# Fitting a nanobody to a 2'-5' RNA ligase family protein

This site asks a binder to do two chemical jobs at once: cover exposed aromatic and aliphatic side chains, and satisfy the charges and backbone groups of the loops around them. Burying the first kind tends to pay, while burying the second without a partner costs energy.

The target is a 2'-5' RNA ligase family protein from Balneolaceae: MVREALMEKPINEKALVYQFLIVFNLPKWVDKYIVQLKEEFADEFGSFPSRESKPHITIAQFTYWIQDQDTILLLLQNDLYRFKPLQIHLNGYDSFSWNNKVIYIHVDQSEDLQRLRAPFNHIKQLYNYKAEDFFIVKNPHVTIARGLQEDVFEKAKKVYLPRQYRSSFIKSKLKVLRREVIDE

The starting nanobody is: QVQLQESGGGLVQAGGSLRLSCAASGRVNFRFRFGWYRQAPGKERELVATILFPDFKTYADSVRGRFTIARDNAKNTVYLQMNSLNPEDTAVYYCNAIELPRGSRYAEQYWGQGTQVTVSS

Backbone model:
Amino acid sequence: MVREALMEKPINEKALVYQFLIVFNLPKWVDKYIVQLKEEFADEFGSFPSRESKPHITIAQFTYWIQDQDTILLLLQNDLYRFKPLQIHLNGYDSFSWNNKVIYIHVDQSEDLQRLRAPFNHIKQLYNYKAEDFFIVKNPHVTIARGLQEDVFEKAKKVYLPRQYRSSFIKSKLKVLRREVIDE
Amino acid sequence: QVQLQESGGGLVQAGGSLRLSCAASGRVNFRFRFGWYRQAPGKERELVATILFPDFKTYADSVRGRFTIARDNAKNTVYLQMNSLNPEDTAVYYCNAIELPRGSRYAEQYWGQGTQVTVSS
Repeated sequence: MVREALMEKPINEKALVYQFLIVFNLPKWVDKYIVQLKEEFADEFGSFPSRESKPHITIAQFTYWIQDQDTILLLLQNDLYRFKPLQIHLNGYDSFSWNNKVIYIHVDQSEDLQRLRAPFNHIKQLYNYKAEDFFIVKNPHVTIARGLQEDVFEKAKKVYLPRQYRSSFIKSKLKVLRREVIDE
Repeated sequence: QVQLQESGGGLVQAGGSLRLSCAASGRVNFRFRFGWYRQAPGKERELVATILFPDFKTYADSVRGRFTIARDNAKNTVYLQMNSLNPEDTAVYYCNAIELPRGSRYAEQYWGQGTQVTVSS
């Protein structure tokens, strides 16, 4: 086939799928506290996958094309136009081990946080998203360490879960974090 | 599995109007985002307008207020109404469809053959 014979319709290009995280960033004093906890954790138990990530509270995550991100982000913005500043209460340490072993700072549930899920639920239902493609966080939290081996996790729980920490702050803006979805 | 066929292009004088159509066939449903793109000679392809079910639309700044995208779900057809055309709108216009991601790290795009729009001064 010669180049002239390639006067067909444009060749399909891969649409790069990104993972989008809708998050609250943390105030500087809380961010600093969590960063120090991550370093303490790594010093005692060794490094872990989330050590270098910026602390945050994830509200929802979903996949979409980076080339067309404005479409989905504008749709979300339109559904979030009634978003009001809300109080966030951090309250102690906790853990979960469903499909990943995580030590985290607990975020208290509130009516405002629960209401914040409604626009995300609307989008998820409207487009019949599967859970793996659009995940809405029911128990928001601030991750200290994740991806832990069983023995590290059990030891870390004994160190961290008895600790106390309380902080409160107001959040009025959601942030968008993006990362390319990589096979593997 | 999705085929797109554009129509409605042609030659029009500045200030005139055209309506482009994109007939979609195959496995098409509400999870498809449709878009119109255009490419003038020697320029990169650019996004003109998108529509996502049920009626969420976006437009490039250069066409906002002059172009309207619409979808007829009964006919599986997407339209681009182009008003107040000027010579800078001269391009090949392409219909595009992409299904919202469903567990895949890549999404397939579908393109039409393109339809020429020429705006004379």

All structures and outcomes here are computed, with no input from binding measurements. Numbering runs sequentially along each chain and follows no antibody scheme. In each round, a script makes substitutions in the best nanobody so far, the incumbent.

## Round 1: I98L, L100R

In CDR3, Ile98 rests against target Trp65, and Leu100 sits among target Tyr64, Tyr127 and Tyr129. The variant scores below the starting design. It has no reliable docked position, so its contacts are unknown. Putting a charge among aromatic rings may cost something in this setting, as may moving the side-chain branch at 98.

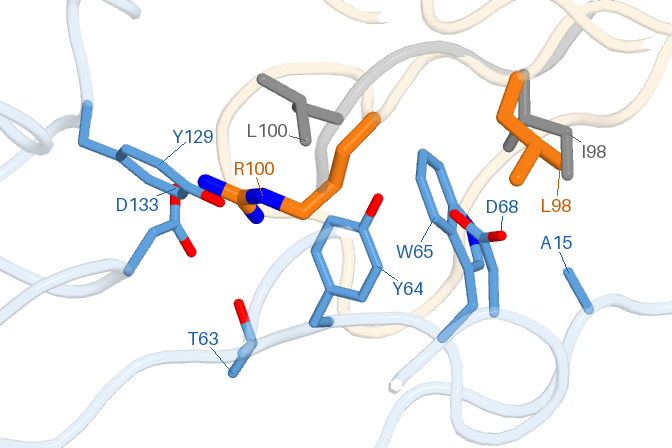
Overlay of L100R and I98L, with old side chains gray, new ones orange and target residues, including Tyr64, Trp65 and Tyr129, blue. In every panel, a dashed line is a polar contact in that particular model; a bond that most other predictions lack is treated as absent in the text.

## Round 2: F56M, T58L, P101W, R105I

In CDR2, Phe56 covers target Thr71, Leu74 and Leu75, and Thr58 grazes that threonine. In CDR3, Pro101 fits against target Val17, Thr63 and Tyr64, while Arg105 lies along target Val181 and Asp183 and hydrogen-bonds to the Ile182 backbone.

The set is predicted to weaken binding, and no dependable complex emerges. Tryptophan may be too large for the proline's niche, though any of the four could contribute.

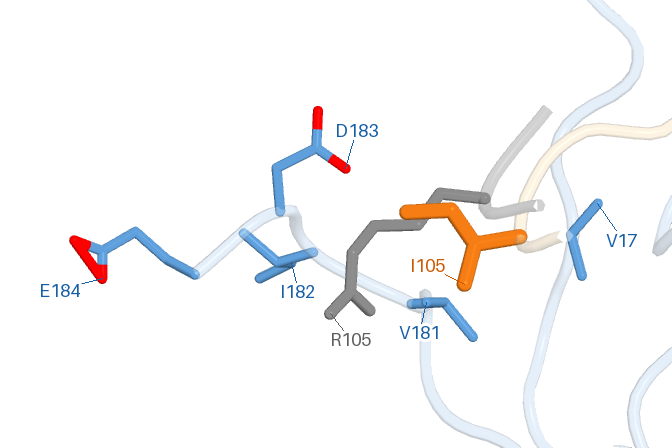
Overlay of R105I beside target Val181, Ile182 and Asp183.

## Round 3: E99L, Y106E

CDR3's Glu99 has no lasting target contact, whereas Tyr106 leans on target Lys14 and Leu16. This pair comes out behind in the prediction, with its placement unresolved. Glutamate near a lysine looks attractive on paper, but it probably cannot replace a ring lying against the nonpolar parts of two side chains.

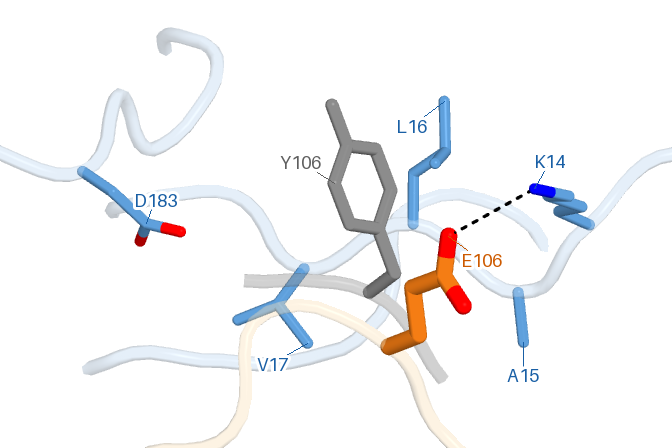
Y106E with target Lys14, Ala15 and Leu16.

## Round 4: I98L, G103R, S104R

All three sit in CDR3. Ile98 touches target Trp65, the Gly103 backbone hydrogen-bonds to target Asp133, and Ser104 brushes target Val17. The variant is expected to be a weaker binder than the incumbent. Without a trustworthy model of the complex, this round alone cannot separate the added charges from the reshaped side chain at 98.

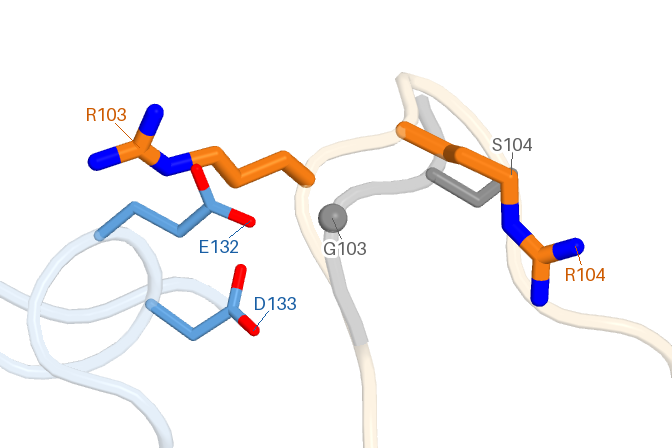
Overlay of G103R and S104R near target Glu132 and Asp133.

## Round 5: R102K, R105L

CDR3's Arg102 only skims target Lys130 and Asp133, while Arg105 engages the target stretch from Val181 to Asp183. Together the substitutions are predicted to destabilize the complex, and the new geometry is uncertain. Lysine preserves the charge at 102, so suspicion falls more on leucine, which lacks arginine's reach and hydrogen-bond donors.

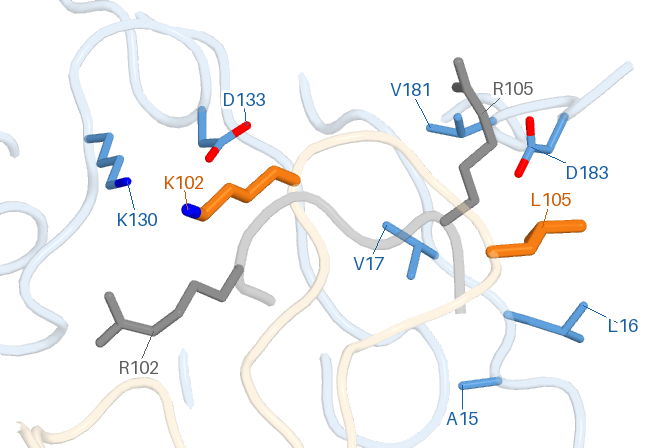
R105L and R102K with target Lys130, Asp133, Val181 and Asp183.

## Round 6: L52V, F56G, T58E, P101V

In CDR2, Leu52 contacts target Tyr127, Phe56 covers the target helix around Leu75, and Thr58 just reaches target Thr71. CDR3's Pro101 nestles against target Val17, Thr63 and Tyr64.

The variant scores below the starting design, which remains the incumbent. No clear binding mode results. Shrinking two hydrophobic side chains plausibly sacrifices buried surface, and losing proline may loosen CDR3.

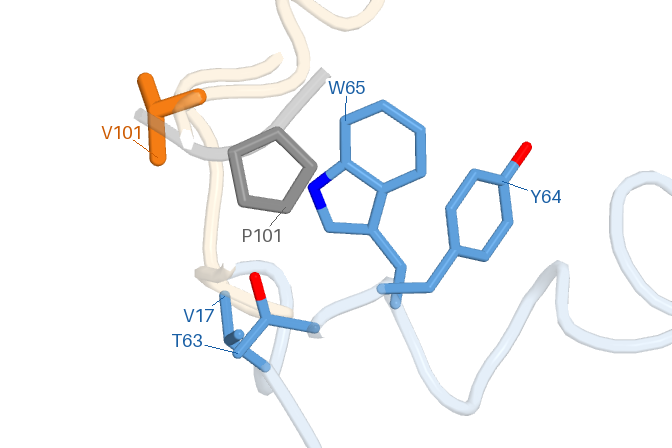
Overlay of P101V against target Val17, Thr63, Tyr64 and Trp65.

## Round 7: G103R, S104R

Gly103 offers target Asp133 a backbone hydrogen bond, and Ser104 makes glancing contact with target Val17. This CDR3 pair comes out ahead in the prediction and is carried forward.

Arg103 keeps the backbone bond and adds packing against target Thr63, while Arg104 only brushes target Val17, Val181 and Asp183. The nanobody also shifts. Its Phe56 gains target Leu126 and its Ile98 gains target Ala15. In CDR1, Phe30 and Arg31 leave target Tyr127, with the arginine now bonding to the backbone of target Asn128.

Extra packing and positive charge near acidic target residues may explain the gain. Round 4 differs only by I98L, so that substitution is unfavorable in this background.

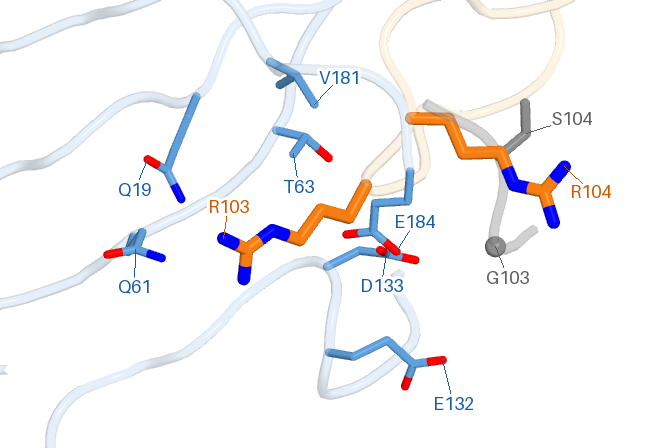
Overlay of G103R and S104R among target Thr63, Glu132, Asp133 and Val181.

## Round 8: E99Y, R105Y

In the new incumbent's CDR3, the Glu99 backbone hydrogen-bonds to target Trp65. Arg105 forms a salt bridge with target Glu180, lies against target Val181 and Asp183, and uses its backbone to bond with target Val17 and Asp183.

The variant scores far below the incumbent and cannot be placed with confidence. Tyrosine cannot supply that salt bridge, and two new rings may crowd a loop held close by its backbone.

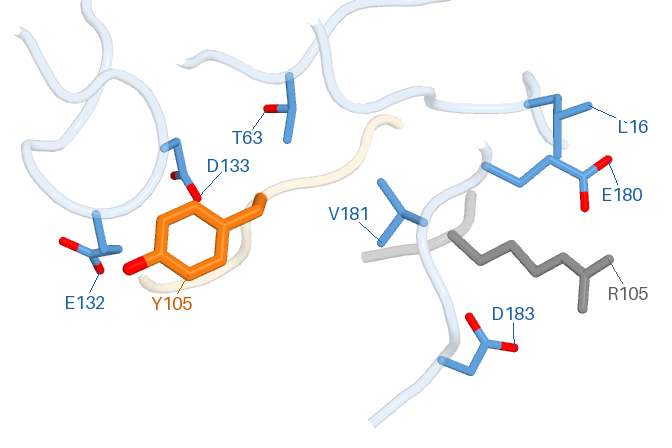
Overlay of R105Y near target Glu180, Val181 and Asp183.

## Round 9: L52Y, F56Y, L100Y

These residues share a hydrophobic patch: Leu52 meets target Tyr127, Phe56 meets target Leu75 and Leu126, and Leu100 meets target Trp65 and Tyr127. Three tyrosines are predicted to weaken binding greatly. No credible pose is available, but the patch may lack room for the extra bulk or partners for the hydroxyls.

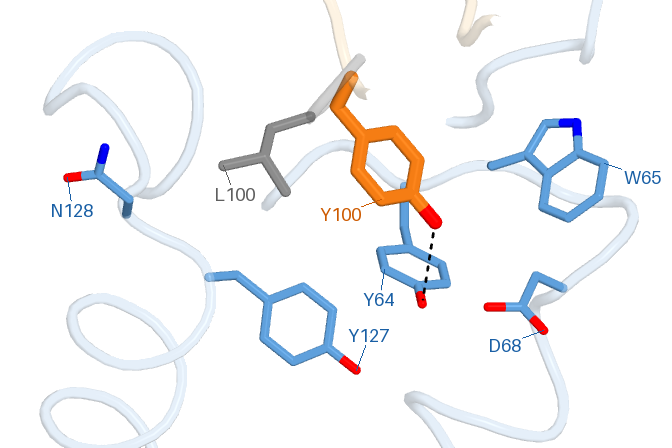
L100Y with target Tyr64, Trp65 and Tyr127.

## Round 10: R31M, F56H, R102Y, Y110F

CDR1's Arg31 bonds to the backbone of target Asn128, and CDR2's Phe56 covers target Leu75 and Leu126. In CDR3, Arg102 rests on target Asp133 and Tyr110 on target Asn12.

This combination comes out far behind in the prediction, leaving no reliable contacts to inspect. It removes two positive charges and puts a more polar ring beside leucines, either of which could hurt.

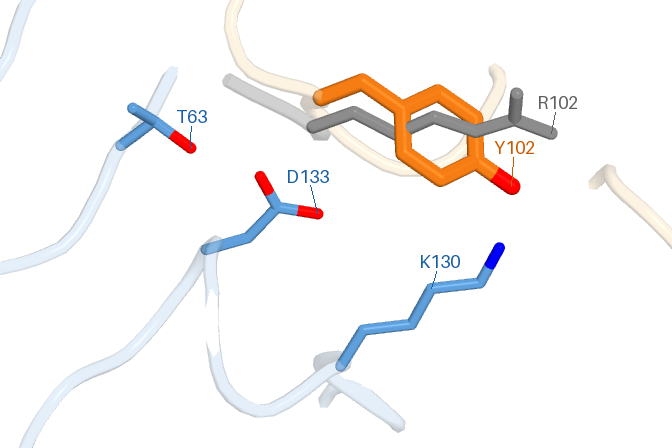
R102Y with target Thr63, Lys130 and Asp133.

## Round 11: R105K, Y106F

Arg105 pairs with target Glu180, and its CDR3 neighbor Tyr106 lies on target Lys14 and Leu16. The variant is expected to be a much weaker binder, and its docking is unresolved. Since charge and aromaticity both survive, the loss suggests that something finer matters, perhaps arginine's forked guanidinium group or tyrosine's hydroxyl.

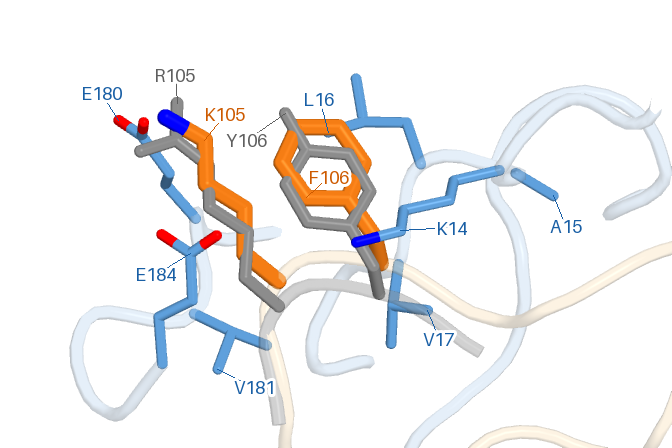
R105K and Y106F with target Lys14, Leu16 and Glu180.

## Round 12: R103N, R105V

In CDR3, Arg103 touches target Thr63 and bonds through its backbone to target Asp133, while Arg105 links target Val17 with the Glu180 region. Replacing both is predicted to destabilize the complex severely, with no convincing pose. The short, neutral replacements probably give up both reach and attraction to this acidic area.

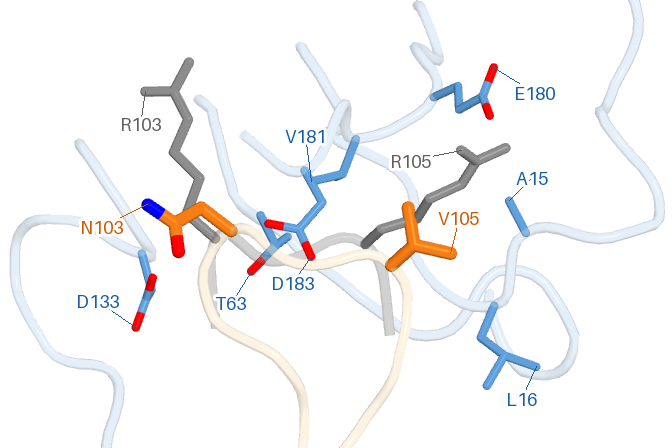
R105V and R103N with target Thr63, Asp133, Glu180 and Asp183.

## Round 13: F30D, I98L, L100R, E108D

CDR1's Phe30 now only grazes target Asn128. In CDR3, Ile98 contacts target Ala15 and Trp65, Leu100 contacts target Trp65 and Tyr127, and Glu108 skims target Glu13 and Lys14. The variant scores far above the incumbent and replaces it.

Arg100 hydrogen-bonds to the backbone of target Tyr127 and Asn128, and Asp108 forms a salt bridge with target Lys14. Leu98 stays on target Trp65, while Asp30 has no steady partner. Elsewhere, binder Arg31 loses its bond to target Asn128. Binder Gln109 now holds the backbone of target Glu13 with its side chain in place of its main chain, and also bonds to target Gln67.

The new polar contacts are a likely source of the gain, though no single substitution can claim it. I98L and L100R score lower as a pair in round 1, so their value apparently depends on the shifted pose or the accompanying changes.

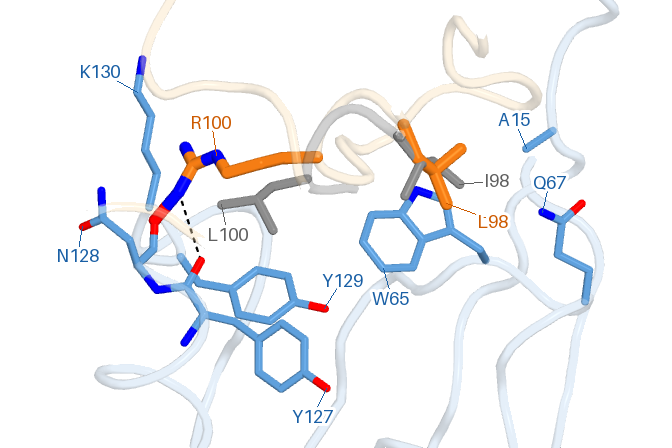
L100R and I98L with target Trp65, Tyr127 and Asn128.

## Round 14: F34V, F53G

CDR1's Phe34 makes no persistent target contact, and CDR2's Phe53 only brushes target Asn128. The pair comes out behind in the prediction. Neither new residue engages the target, so contacts explain little. Glycine might make CDR2 too flexible to position its neighbors.

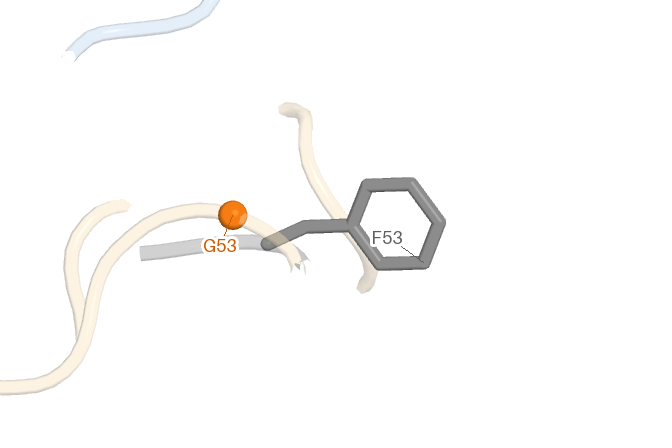
F53G, with no target residue near enough to be drawn.

## Round 15: P101L, Q109T

CDR3's Pro101 is surrounded by target Val17, Thr63, Tyr64, Trp65 and Tyr129, with a backbone bond to the threonine. Gln109 bridges target Glu13 and Gln67.

The substitutions are predicted to weaken binding sharply, and no firm pose results. Leucine probably fits poorly where the compact proline ring sits, and threonine may be too short to make glutamine's bonds.

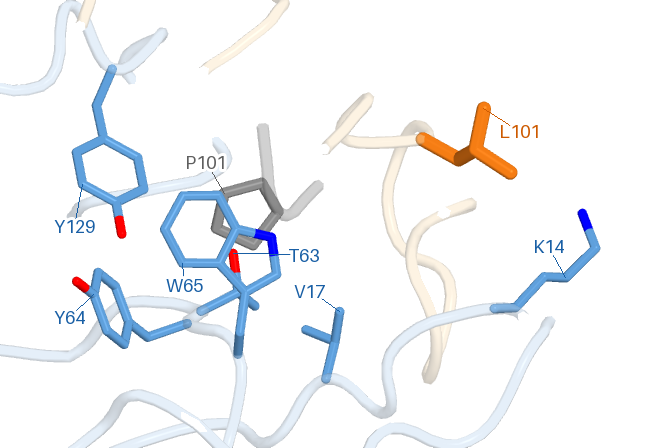
Overlay of P101L among target Val17, Thr63, Tyr64, Trp65 and Tyr129.

## Round 16: V28I, F34V, L52I

Val28 and Phe34 in CDR1 have no steady target partners, while CDR2's Leu52 rests on target Tyr127. This variant is expected to be a stronger binder and becomes the incumbent.

Ile52 keeps the tyrosine contact, and Ile28 and Val34 stay off the target. Binder Pro54 gains contact with target Asn128, while Arg103 loses its backbone bond to target Asp133. These small changes do not clearly explain the gain, which may reflect how the loops settle. F34V also appears in round 14's lower-scoring pair, so it does not guarantee improvement.

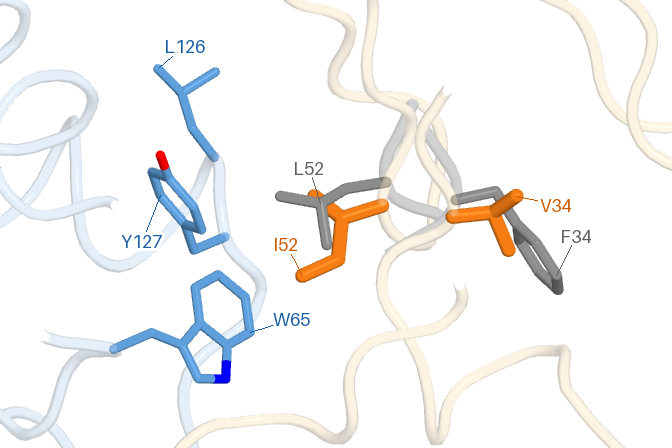
L52I and F34V with target Trp65, Leu126 and Tyr127.

## Round 17: P54L, F56H, R105Y, D108L

In CDR2, Pro54 touches target Asn128, and Phe56 covers target Leu75, Leu126 and Tyr127. In CDR3, the Arg105 backbone bonds to target Val17 and Asp183, and Asp108 pairs with target Lys14.

The variant scores far below the incumbent, and its binding mode is uncertain. Leucine at 108 cannot form the salt bridge, and the other changes may disturb hydrophobic packing and loop shape.

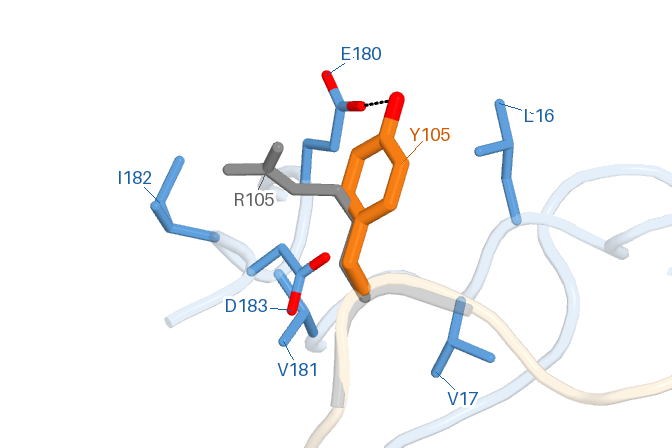
R105Y with target Val17, Glu180 and Asp183.

## Round 18: I52D, F53L, F56W

Within CDR2, Ile52 sits on target Tyr127, Phe53 skims target Leu126 through Asn128, and Phe56 spans target Leu75, Leu126 and Tyr127. The trio is predicted to destabilize the complex greatly.

Asp52 hardly reaches target Tyr127, Leu53 grazes target Leu126, and Trp56 retains only that leucine. Binder Pro54 loses target Asn128, although Arg103 regains its bond to target Asp133. The likely cost is thinner hydrophobic coverage, with a carboxylate placed beside a nonpolar patch.

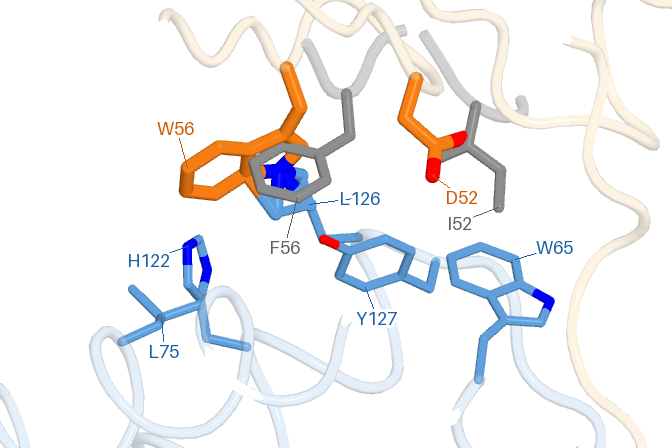
F56W and I52D with target Leu75, Leu126 and Tyr127.

## What this target wants from a binder

The best design comes from round 16. It carries V28I, F30D, F34V, L52I, I98L, L100R, G103R, S104R and E108D, scores far above the start, and has a confidently predicted interface.

Its sequence is: QVQLQESGGGLVQAGGSLRLSCAASGRINDRFRVGWYRQAPGKERELVATIIFPDFKTYADSVRGRFTIARDNAKNTVYLQMNSLNPEDTAVYYCNALERPRRRRYADQYWGQGTQVTVSS

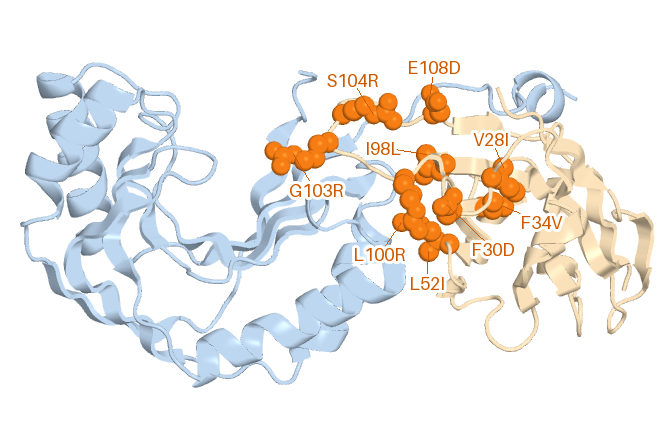
The whole final complex, with the target pale blue, the binder pale orange and side chains that differ from the start as orange spheres.

The predictions favor an interface led by CDR3. Compact Pro101 fills the niche around target Val17, Tyr64 and Trp65, with aliphatic Leu98 against the same tryptophan. The backbones of binder Arg105 and Ala107 pair with those of target Val17 and Ala15, and the ring of Tyr106 covers target Lys14 and Leu16.

Around this core, the favored polar side chains have specific partners: Arg100 with the backbone of target Tyr127, Asp108 with target Lys14, Gln109 with target Glu13 and Gln67, and Arg33 with target Asp68. Arginines at 103 and 104 are favored as a pair, though neither holds a firm contact in the final model. CDR2 supplies hydrophobic cover, with Ile52 on target Tyr127 and Phe56 across target Leu75, Leu126 and Tyr127. Framework residues, including Tyr94 and Trp111, add packing around target Pro10.

The predictions argue against replacing binder Phe56, Pro101, Arg105 or Tyr106, and against a charged or bulky aromatic residue at 52. Every variant with such a change scores lower, though always alongside other substitutions, so individual blame remains an inference. As positions 98 and 100 show, a substitution that scores poorly in one background can deserve another try once its surroundings change.